# A nanobody against a helical face of ribonuclease VapC

The surface covered by this nanobody on the bacterial ribonuclease VapC was formed mainly by helices and their adjoining loops. It combined a leucine-rich hydrophobic patch with both basic and acidic side chains. Nothing was measured in the laboratory: all structures were predicted, and each effect was judged from the computed interface.

Target sequence: MFLLDSDTVIFALKGNPAVRANLKVHLEAPIKVSVVTCMELYYGAYKSQKVNSNLAKIRTLEESLEVIPLGPEISGVFGKLKAQLESSGARLDDFDLAIAACALAYDLTLVTNNTKHFRRVEGLKLANWTKYP

Starting nanobody: EVQLQESGGGLVQAGGSLRLSCAASGSLLRYYDAGWYRQAPGKQREVVAVIRKYGGIKYVDSVKGRFTISRDNAKNTVYLQMNSLKPEDTAVYYCNVKNVLLPDESEWGKGTLVTVSS

Computed backbone of the complex, before any changes:
């Protein structure tokens, strides 16, 4: 099961050929986004030159994908992760921490093109769909 | 490749009912959003009903309360139950599937004709 970050979703919508190939290989697997990813997509839409068009795309995504909220089961994972990374001198911003916590809490593979950044999170399964399968 | 075959069209009197079926092969419907569209003579193809991969449902206003879209993923089939049919419902009805993350990869059936006589 996969959790997509905002860049991966944007690459898919723009027709990135490697992301498209990975999507076709993994059609059987559930594909999810976090509410944090949705927040980032909405922010991007409101900053864009095609606000209404991009908002419509995001609403369609929310209707067609499972959106994981930041519920109680994620709170403890987030707190533990943030404390562990701070004590080791490694830092992620809170949005990246929240996405990583969602993936850990539900045992999902996080799909991101920034795997070096997330590799510092112990036990996090990672995939980069900007590379061909 | 997913392939779609509609069935269940025909001639029916106003006030009658029909059930359209859209059987999929070559892939599983559970991977897709599905929908029914229609095209009356001389008009553009319009959306009738959409059922999202995870169950969200939308209808065009003119069919709300009369039509019901459903899917059976075990039978790999999408249905449109059409009740209280009106002559303005006369059209060729098309099944469509698409994946929201693959917006240029949609598939259409060949259509099934529904004729509603007064």
């Amino acid at each position: 099961m996969f959790l997509l970050d905002s860049d991966t979703v944007i690459f898919a919508l723009k027709g990135n050929p490697a992301v498209r190939a990975n999507l076709k290989v993994h059609l059987e697997a559930p594909i999810k986004v976090s509410v944090v990813t949705c927040m980032e997509l909405y922010y991007g839409a409101y900053k864009s030159q095609k606000v209404n068009s991009n908002l419509a795309k995001i609403r369609t995504l929310e209707e067609s994908l499972e959106v994981i909220p930041l519920g109680p089961e994620i709170s403890g994972v987030f707190g533990k992760l943030k404390a562990q990374l701070e004590s080791s001198g490694a830092r992620l911003d809170d949005f990246d921490l929240a996405i990583a916590a969602c993936a850990l809490a539900y045992d999902l593979t996080l799909v991101t093109n920034n795997t070096k950044h997330f590799r510092r999170v112990e036990g996090l399964k990672l995939a980069n769909w900007t590379k061909y399968p | 490749e997913v392939q779609l075959q509609e069935s269940g069209g025909g001639l029916v009197q106003a006030g009658g009912s029909l059930r359209l079926s859209c059987a999929a092969s070559g892939s599983l419907l559970r991977y897709y959003d599905a929908g029914w569209y229609r095209q009356a003579p001389g008009k553009q193809r319009e959306v009738v009903a959409v059922i999202r991969k995870y169950g969200g449902i939308k209808y065009v206003d003119s069919v709300k309360g009369r039509f019901t879209i459903s899917r059976d993923n075990a039978k790999n089939t999408v249905y449109l139950q059409m009740n209280s049919l009106k002559p303005e419902d006369t059209a060729v009805y098309y099944c469509n599937v698409k994946n929201v993350l693959l917006p240029d990869e949609s598939e259409w059936g060949k259509g099934t004709l529904v004729t509603v006589s007064s």

Residues were numbered sequentially along each chain, without an antibody numbering scheme. Each candidate carried substitutions in the nanobody and was compared with the current lead, the best design up to that point.

## CDR3 and the basic patch

The first candidate, E105Y, replaced a CDR3 glutamate that formed salt bridges with target Arg20 and Lys24. It ranked about the same as the starting design, which remained the lead. Tyr105 made no steady target contact, while contacts shifted elsewhere: binder Ser27 gained a hydrogen bond to target Glu28, for example, and binder Lys58 lost its salt bridge to target Glu63. Either the Glu105 bridges contributed little or the rearrangement offset their loss.

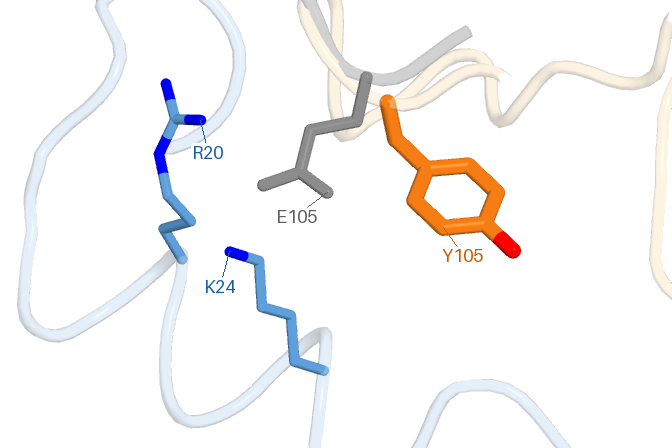
E105Y beside target Arg20 and Lys24, with the old side chain in gray, the new one in orange and target residues in blue. In every panel, a dashed line is a polar contact in that particular model; the text follows the consensus of the predictions, so the two can differ.

D104R reversed the charge of the neighboring aspartate, which also paired with target Arg20. Predicted binding was essentially unchanged, and the substitution was not kept. Arg104 only grazed target Lys14, suggesting that the original pair was dispensable, as salt bridges exposed to water often are.

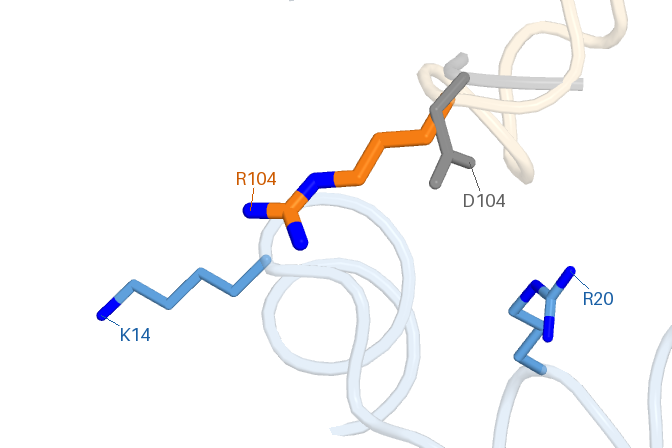
D104R with target Lys14 and Arg20.

## The target segment from Thr60 to Glu66

In CDR2, Y54L replaced a tyrosine lying against target Ser64, Leu65 and Glu66. This candidate ranked better and became the current lead. Leu54 kept the contacts with Ser64 and Leu65, and binder Tyr32 now reached target Leu27. A smaller aliphatic group may have fitted this segment more easily than a ring.

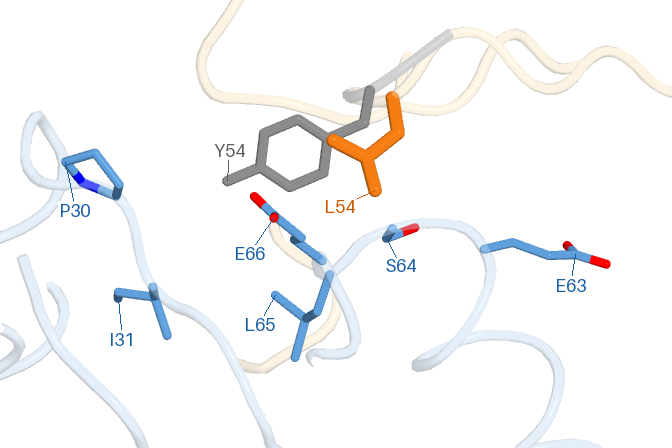
Y54L with the target stretch from Glu63 to Glu66, along with Pro30 and Ile31.

D33N neutralized a CDR1 aspartate that was hydrogen-bonded to target Ser64. The change was computed to be strongly unfavorable. Asn33 still made a hydrogen bond to that serine, so the contacts alone did not explain the result. One possibility was that the charged carboxylate served as a stronger acceptor than the amide.

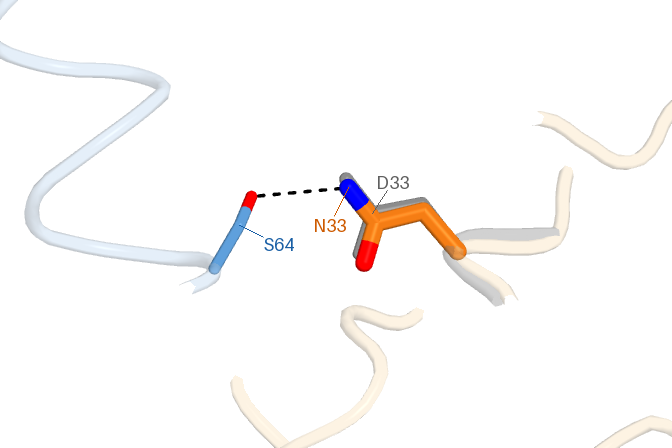
D33N next to target Ser64.

Val100 of CDR3 sat among target Thr60, Leu61, Ser64 and Leu65, and V100W exchanged it for tryptophan. The substitution was predicted to impair binding severely. The nanobody could no longer be placed reliably on the target, probably because a site that suited valine had no room for an indole.

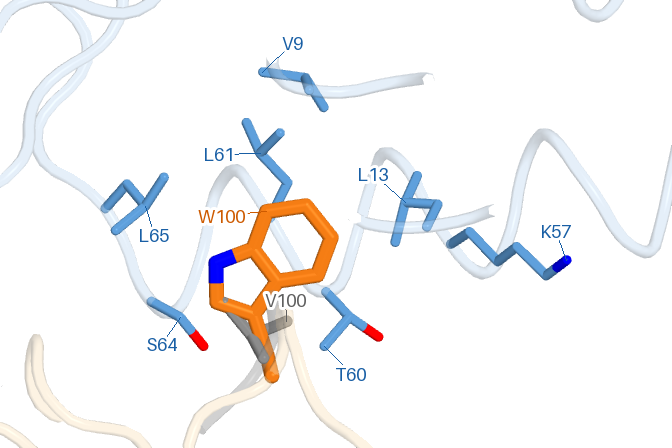
V100W amid target residues including Thr60, Leu61, Ser64 and Leu65.

L54F put phenylalanine in place of the CDR2 leucine resting on target Ser64 and Leu65. It ranked worse, and leucine stayed. Phe54 made only glancing contact with target Pro30 and Ser64, and binder Tyr32 left target Leu27. With both aromatic residues ranking below leucine, ring shape seemed a likelier drawback than the tyrosine hydroxyl.

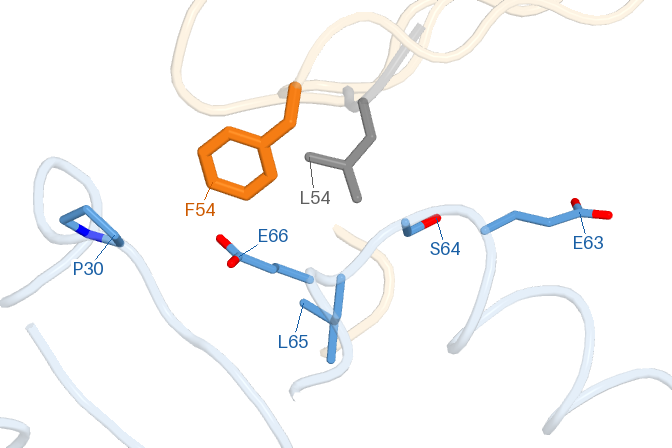
L54F with target Pro30 and Glu63 through Glu66.

G56V added a side chain at a CDR2 glycine that had no stable contact with the target. It was predicted to improve binding and was carried forward with Y54L. Val56 leaned against target Glu63, plausibly extending the interface over the nonpolar carbons that even a charged side chain offers.

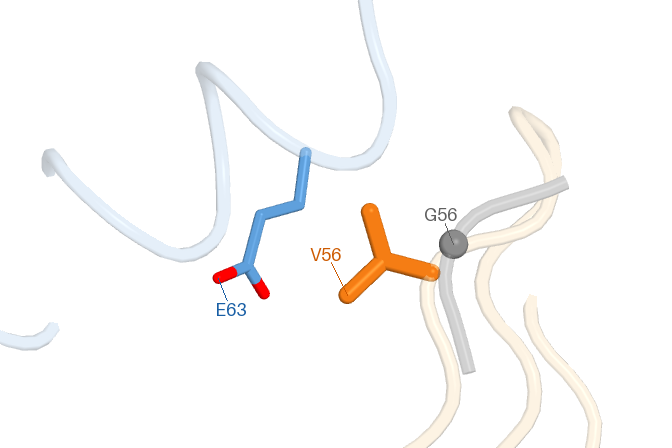
G56V beside target Glu63.

## CDR3 and the hydrophobic patch

L101I changed the branching of a CDR3 leucine that touched target Ala12, Leu23, Leu61 and Leu65. The candidate ranked far worse than the current lead. Ile101 retained Ala12 and Leu23 and reached target Val9, but lost Leu61 and Leu65. Since leucine and isoleucine are isomers, the patch appeared to select for shape as well as hydrophobicity.

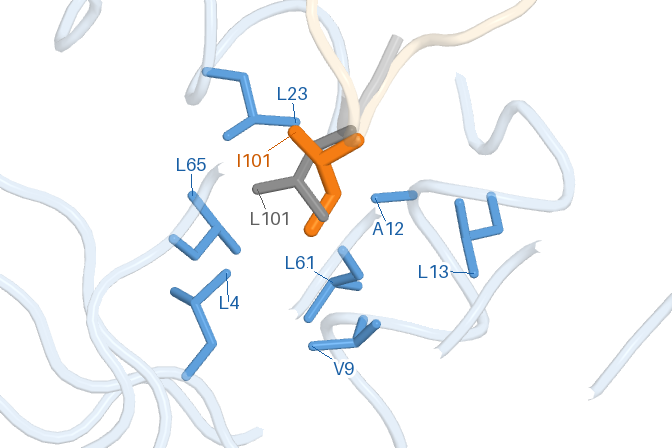
L101I among target residues including Val9, Ala12, Leu23, Leu61 and Leu65.

V100L added one carbon to the valine held by target Thr60, Leu61, Ser64 and Leu65. A large loss of binding was predicted. Leu100 traded Ser64 and Leu65 for target Leu13, and the adjacent binder Leu101 also lost Leu65. Together with the tryptophan result, this suggested that extra bulk at position 100 displaced the loop.

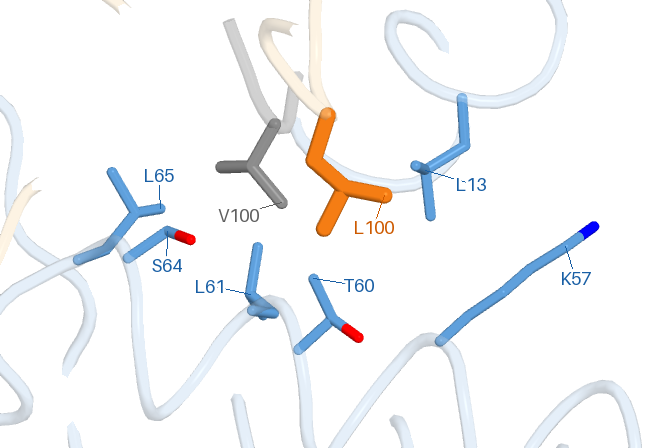
V100L with target residues including Leu13, Thr60, Leu61, Ser64 and Leu65.

## The margins of the hydrophobic patch

Y32E + D104E altered a CDR1 tyrosine in contact with target Leu27 and a CDR3 aspartate that, in the current lead, had no steady partner. The pair was computed to be highly unfavorable. Glu32 lay against target Ser64 and Leu65, and Glu104 formed a salt bridge with target Arg20, but binder Tyr31, Arg52 and Pro103 each lost a contact. This candidate alone could not show which substitution was responsible.

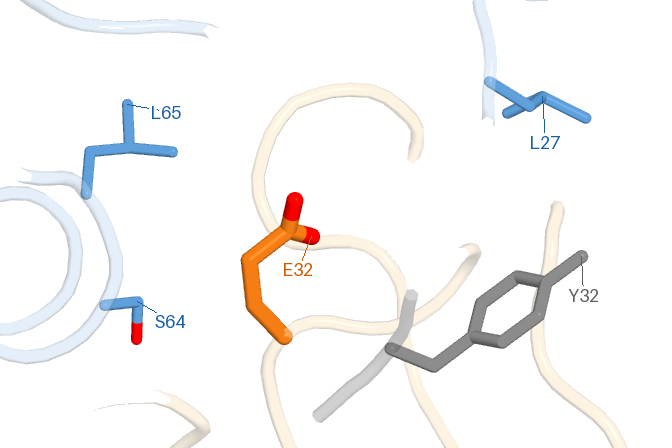
Y32E with target Leu27, Ser64 and Leu65.

Arg52 of CDR2 lay along target Thr60 and Glu63 and formed a salt bridge with the latter. Its replacement in R52V ranked far worse. Val52 still touched Glu63, but the charge pair and the Thr60 contact were gone, as was the contact between binder Tyr32 and target Leu27. The position seemed to need arginine's reach, its charge or both.

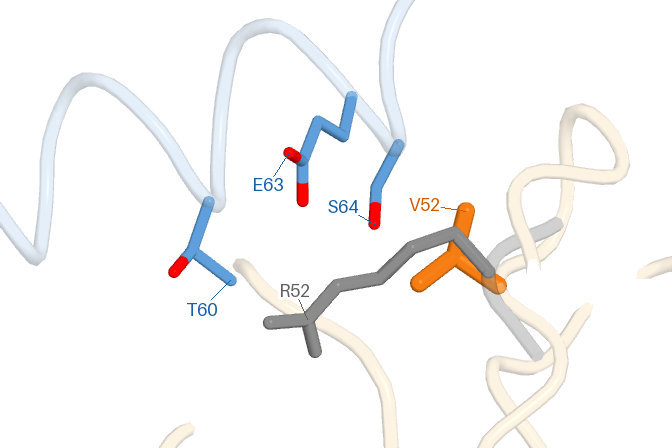
R52V with target Thr60, Glu63 and Ser64.

P103W + E105Q changed two CDR3 residues, a proline resting on target Leu13 and the glutamate paired with target Arg20 and Lys24. The combination was predicted to impair binding. Trp103 stayed on Leu13 and hydrogen-bonded to its backbone, while Gln105 replaced the salt bridges with hydrogen bonds. Lost loop rigidity or weaker charge attraction could have contributed, but the effects were not separated.

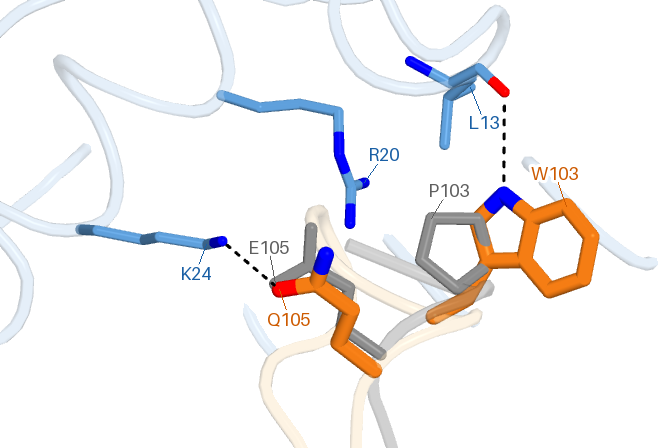
P103W + E105Q with target Leu13, Arg20 and Lys24.

K53S shortened a CDR2 lysine that only brushed target Ser64 and Leu65. This candidate ranked far worse. Ser53 hydrogen-bonded to the backbone of Ser64, and binder Tyr31 gained hydrogen bonds to the target backbone at Ala29 and Ile31. However, binder Tyr31, Tyr32 and Val100 lost their respective contacts with target Glu28, Leu27 and Thr60. The new bonds apparently did not compensate for the disturbed packing.

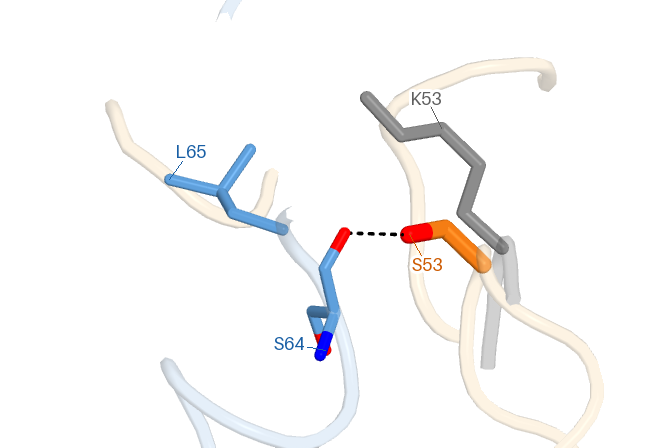
K53S beside target Ser64 and Leu65.

D104E was then tried alone, lengthening the CDR3 aspartate that lacked a steady partner. The ranking hardly moved, and aspartate was retained. Glu104 found no lasting contact either. Because this substitution was neutral on the same lead, the penalty of Y32E + D104E most likely arose from Y32E, alone or through the combination.

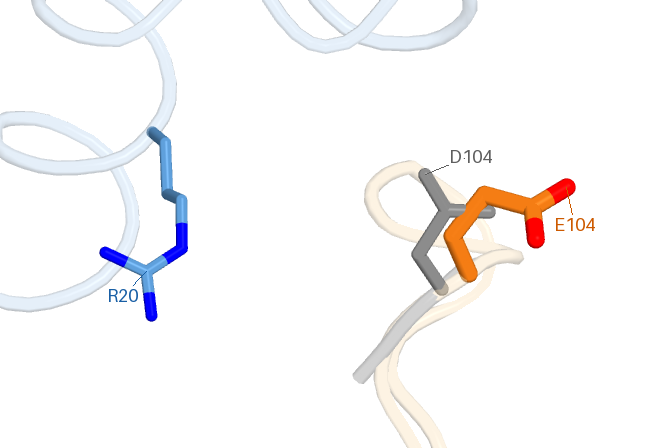
D104E with target Arg20.

## Around target Leu23, Leu27 and Ser64

Y31V + K53Q replaced a CDR1 tyrosine lying on target Leu27 and Glu28, along with the CDR2 lysine that skimmed target Ser64 and Leu65. The pair was computed to be favorable and became part of the current lead. Val31 kept the Leu27 contact, and Gln53 settled against Ser64. Binder Leu28 and Arg30 gained backbone-mediated hydrogen bonds with target Glu28, against which Leu28 also came to rest. A smaller residue at 31 may have let CDR1 approach, while glutamine preserved length that serine had lacked, but neither substitution was tested alone.

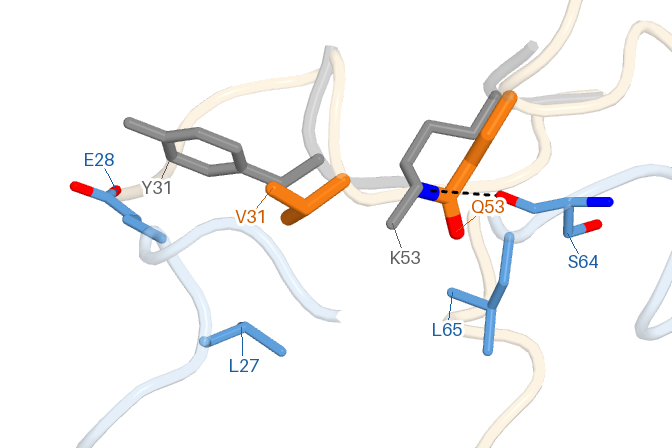
Y31V + K53Q with target Leu27, Glu28, Ser64 and Leu65.

L101N introduced an amide where the CDR3 leucine met target Ala12, Leu23 and Leu65. It was predicted to impair binding greatly, and no dependable bound arrangement emerged. Asparagine branches as leucine does, but burying its polar group among hydrocarbon side chains would probably have cost hydrogen bonds to water with little in return.

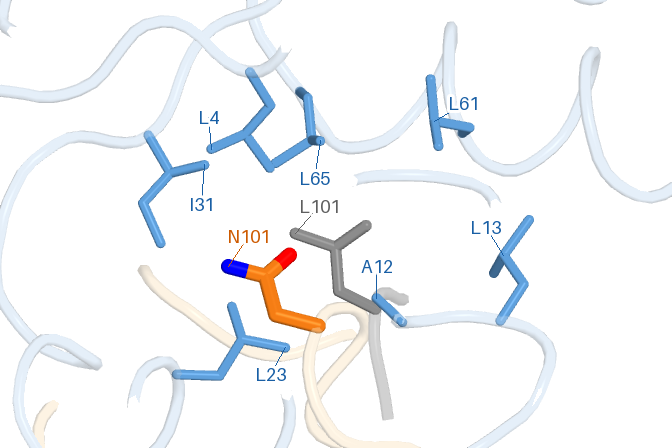
L101N laid onto the earlier design's pose, among target residues including Ala12, Leu23, Leu61 and Leu65.

Y32M exchanged a CDR1 tyrosine that by now touched target Leu27 only lightly. The candidate ranked worse. Met32 had no steady target contact, and although binder Leu101 gained target Ile31, binder Val31 lost Leu27. The backbone hydrogen bonds from binder Leu28 and Leu54 to target Glu28 and Glu63 also disappeared. The tyrosine may therefore have helped to position the loops despite its slight direct contact.

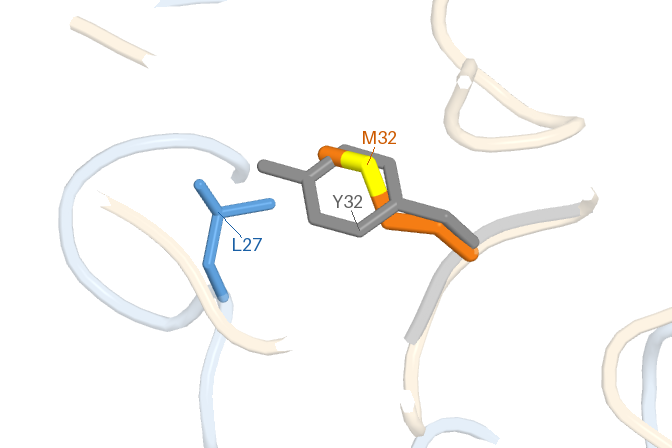
Y32M with target Leu27.

Y32R + D33S replaced the same tyrosine at the edge of target Leu27 and the aspartate hydrogen-bonded to target Ser64. The computed effect was unfavorable, and the lead was unchanged. Arg32 only grazed Leu27, while Ser33 brushed Ser64 without the hydrogen bond. Both positions had been sensitive to single substitutions, so either could have contributed.

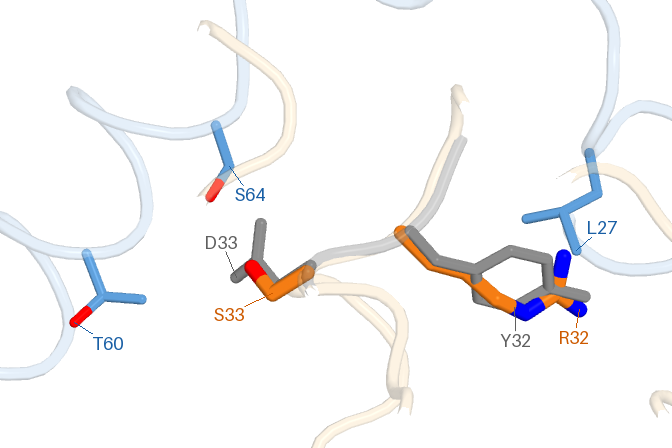
Y32R + D33S with target Leu27, Thr60 and Ser64.

## The interface as a whole

The best design carried Y31V + K53Q + Y54L + G56V. It ranked far better than the starting nanobody, and its interface was predicted with confidence.

Final nanobody: EVQLQESGGGLVQAGGSLRLSCAASGSLLRVYDAGWYRQAPGKQREVVAVIRQLGVIKYVDSVKGRFTISRDNAKNTVYLQMNSLKPEDTAVYYCNVKNVLLPDESEWGKGTLVTVSS

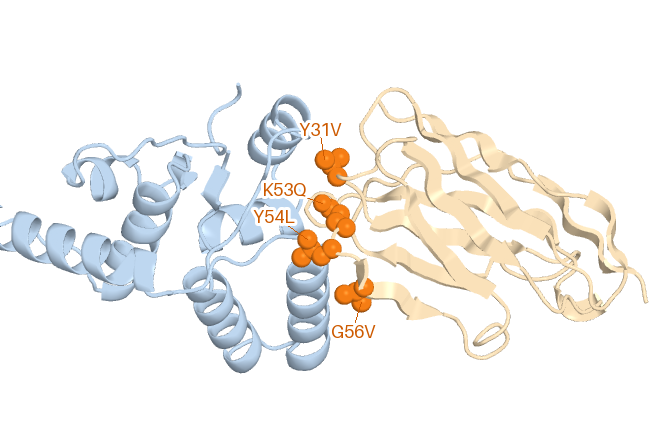
The whole final complex, with the target in pale blue, the nanobody in pale orange and the side chains that differ from the start as orange spheres.

The predictions favored a closely fitted hydrophobic core in CDR3, with a compact Val100 against target Thr60, Leu61, Ser64 and Leu65, and Leu101 spanning target Ala12, Leu23 and Leu65. Beside this core they favored two charged binder residues, Asp33 to hydrogen-bond with target Ser64 and Arg52 to pair with target Glu63. Tyrosine remained the preferred residue at binder position 32.

The predicted gains came in CDR1 and CDR2, from leucine at 54, valine at 56, and valine at 31 combined with glutamine at 53. Binder positions 104 and 105, facing the basic patch, tolerated the single substitutions tried. The predictions argued against added bulk at 100, altered branching or polarity at 101, uncharged replacements at 33 or 52, an aromatic ring at 54, serine at 53, and tryptophan at 103 paired with glutamine at 105.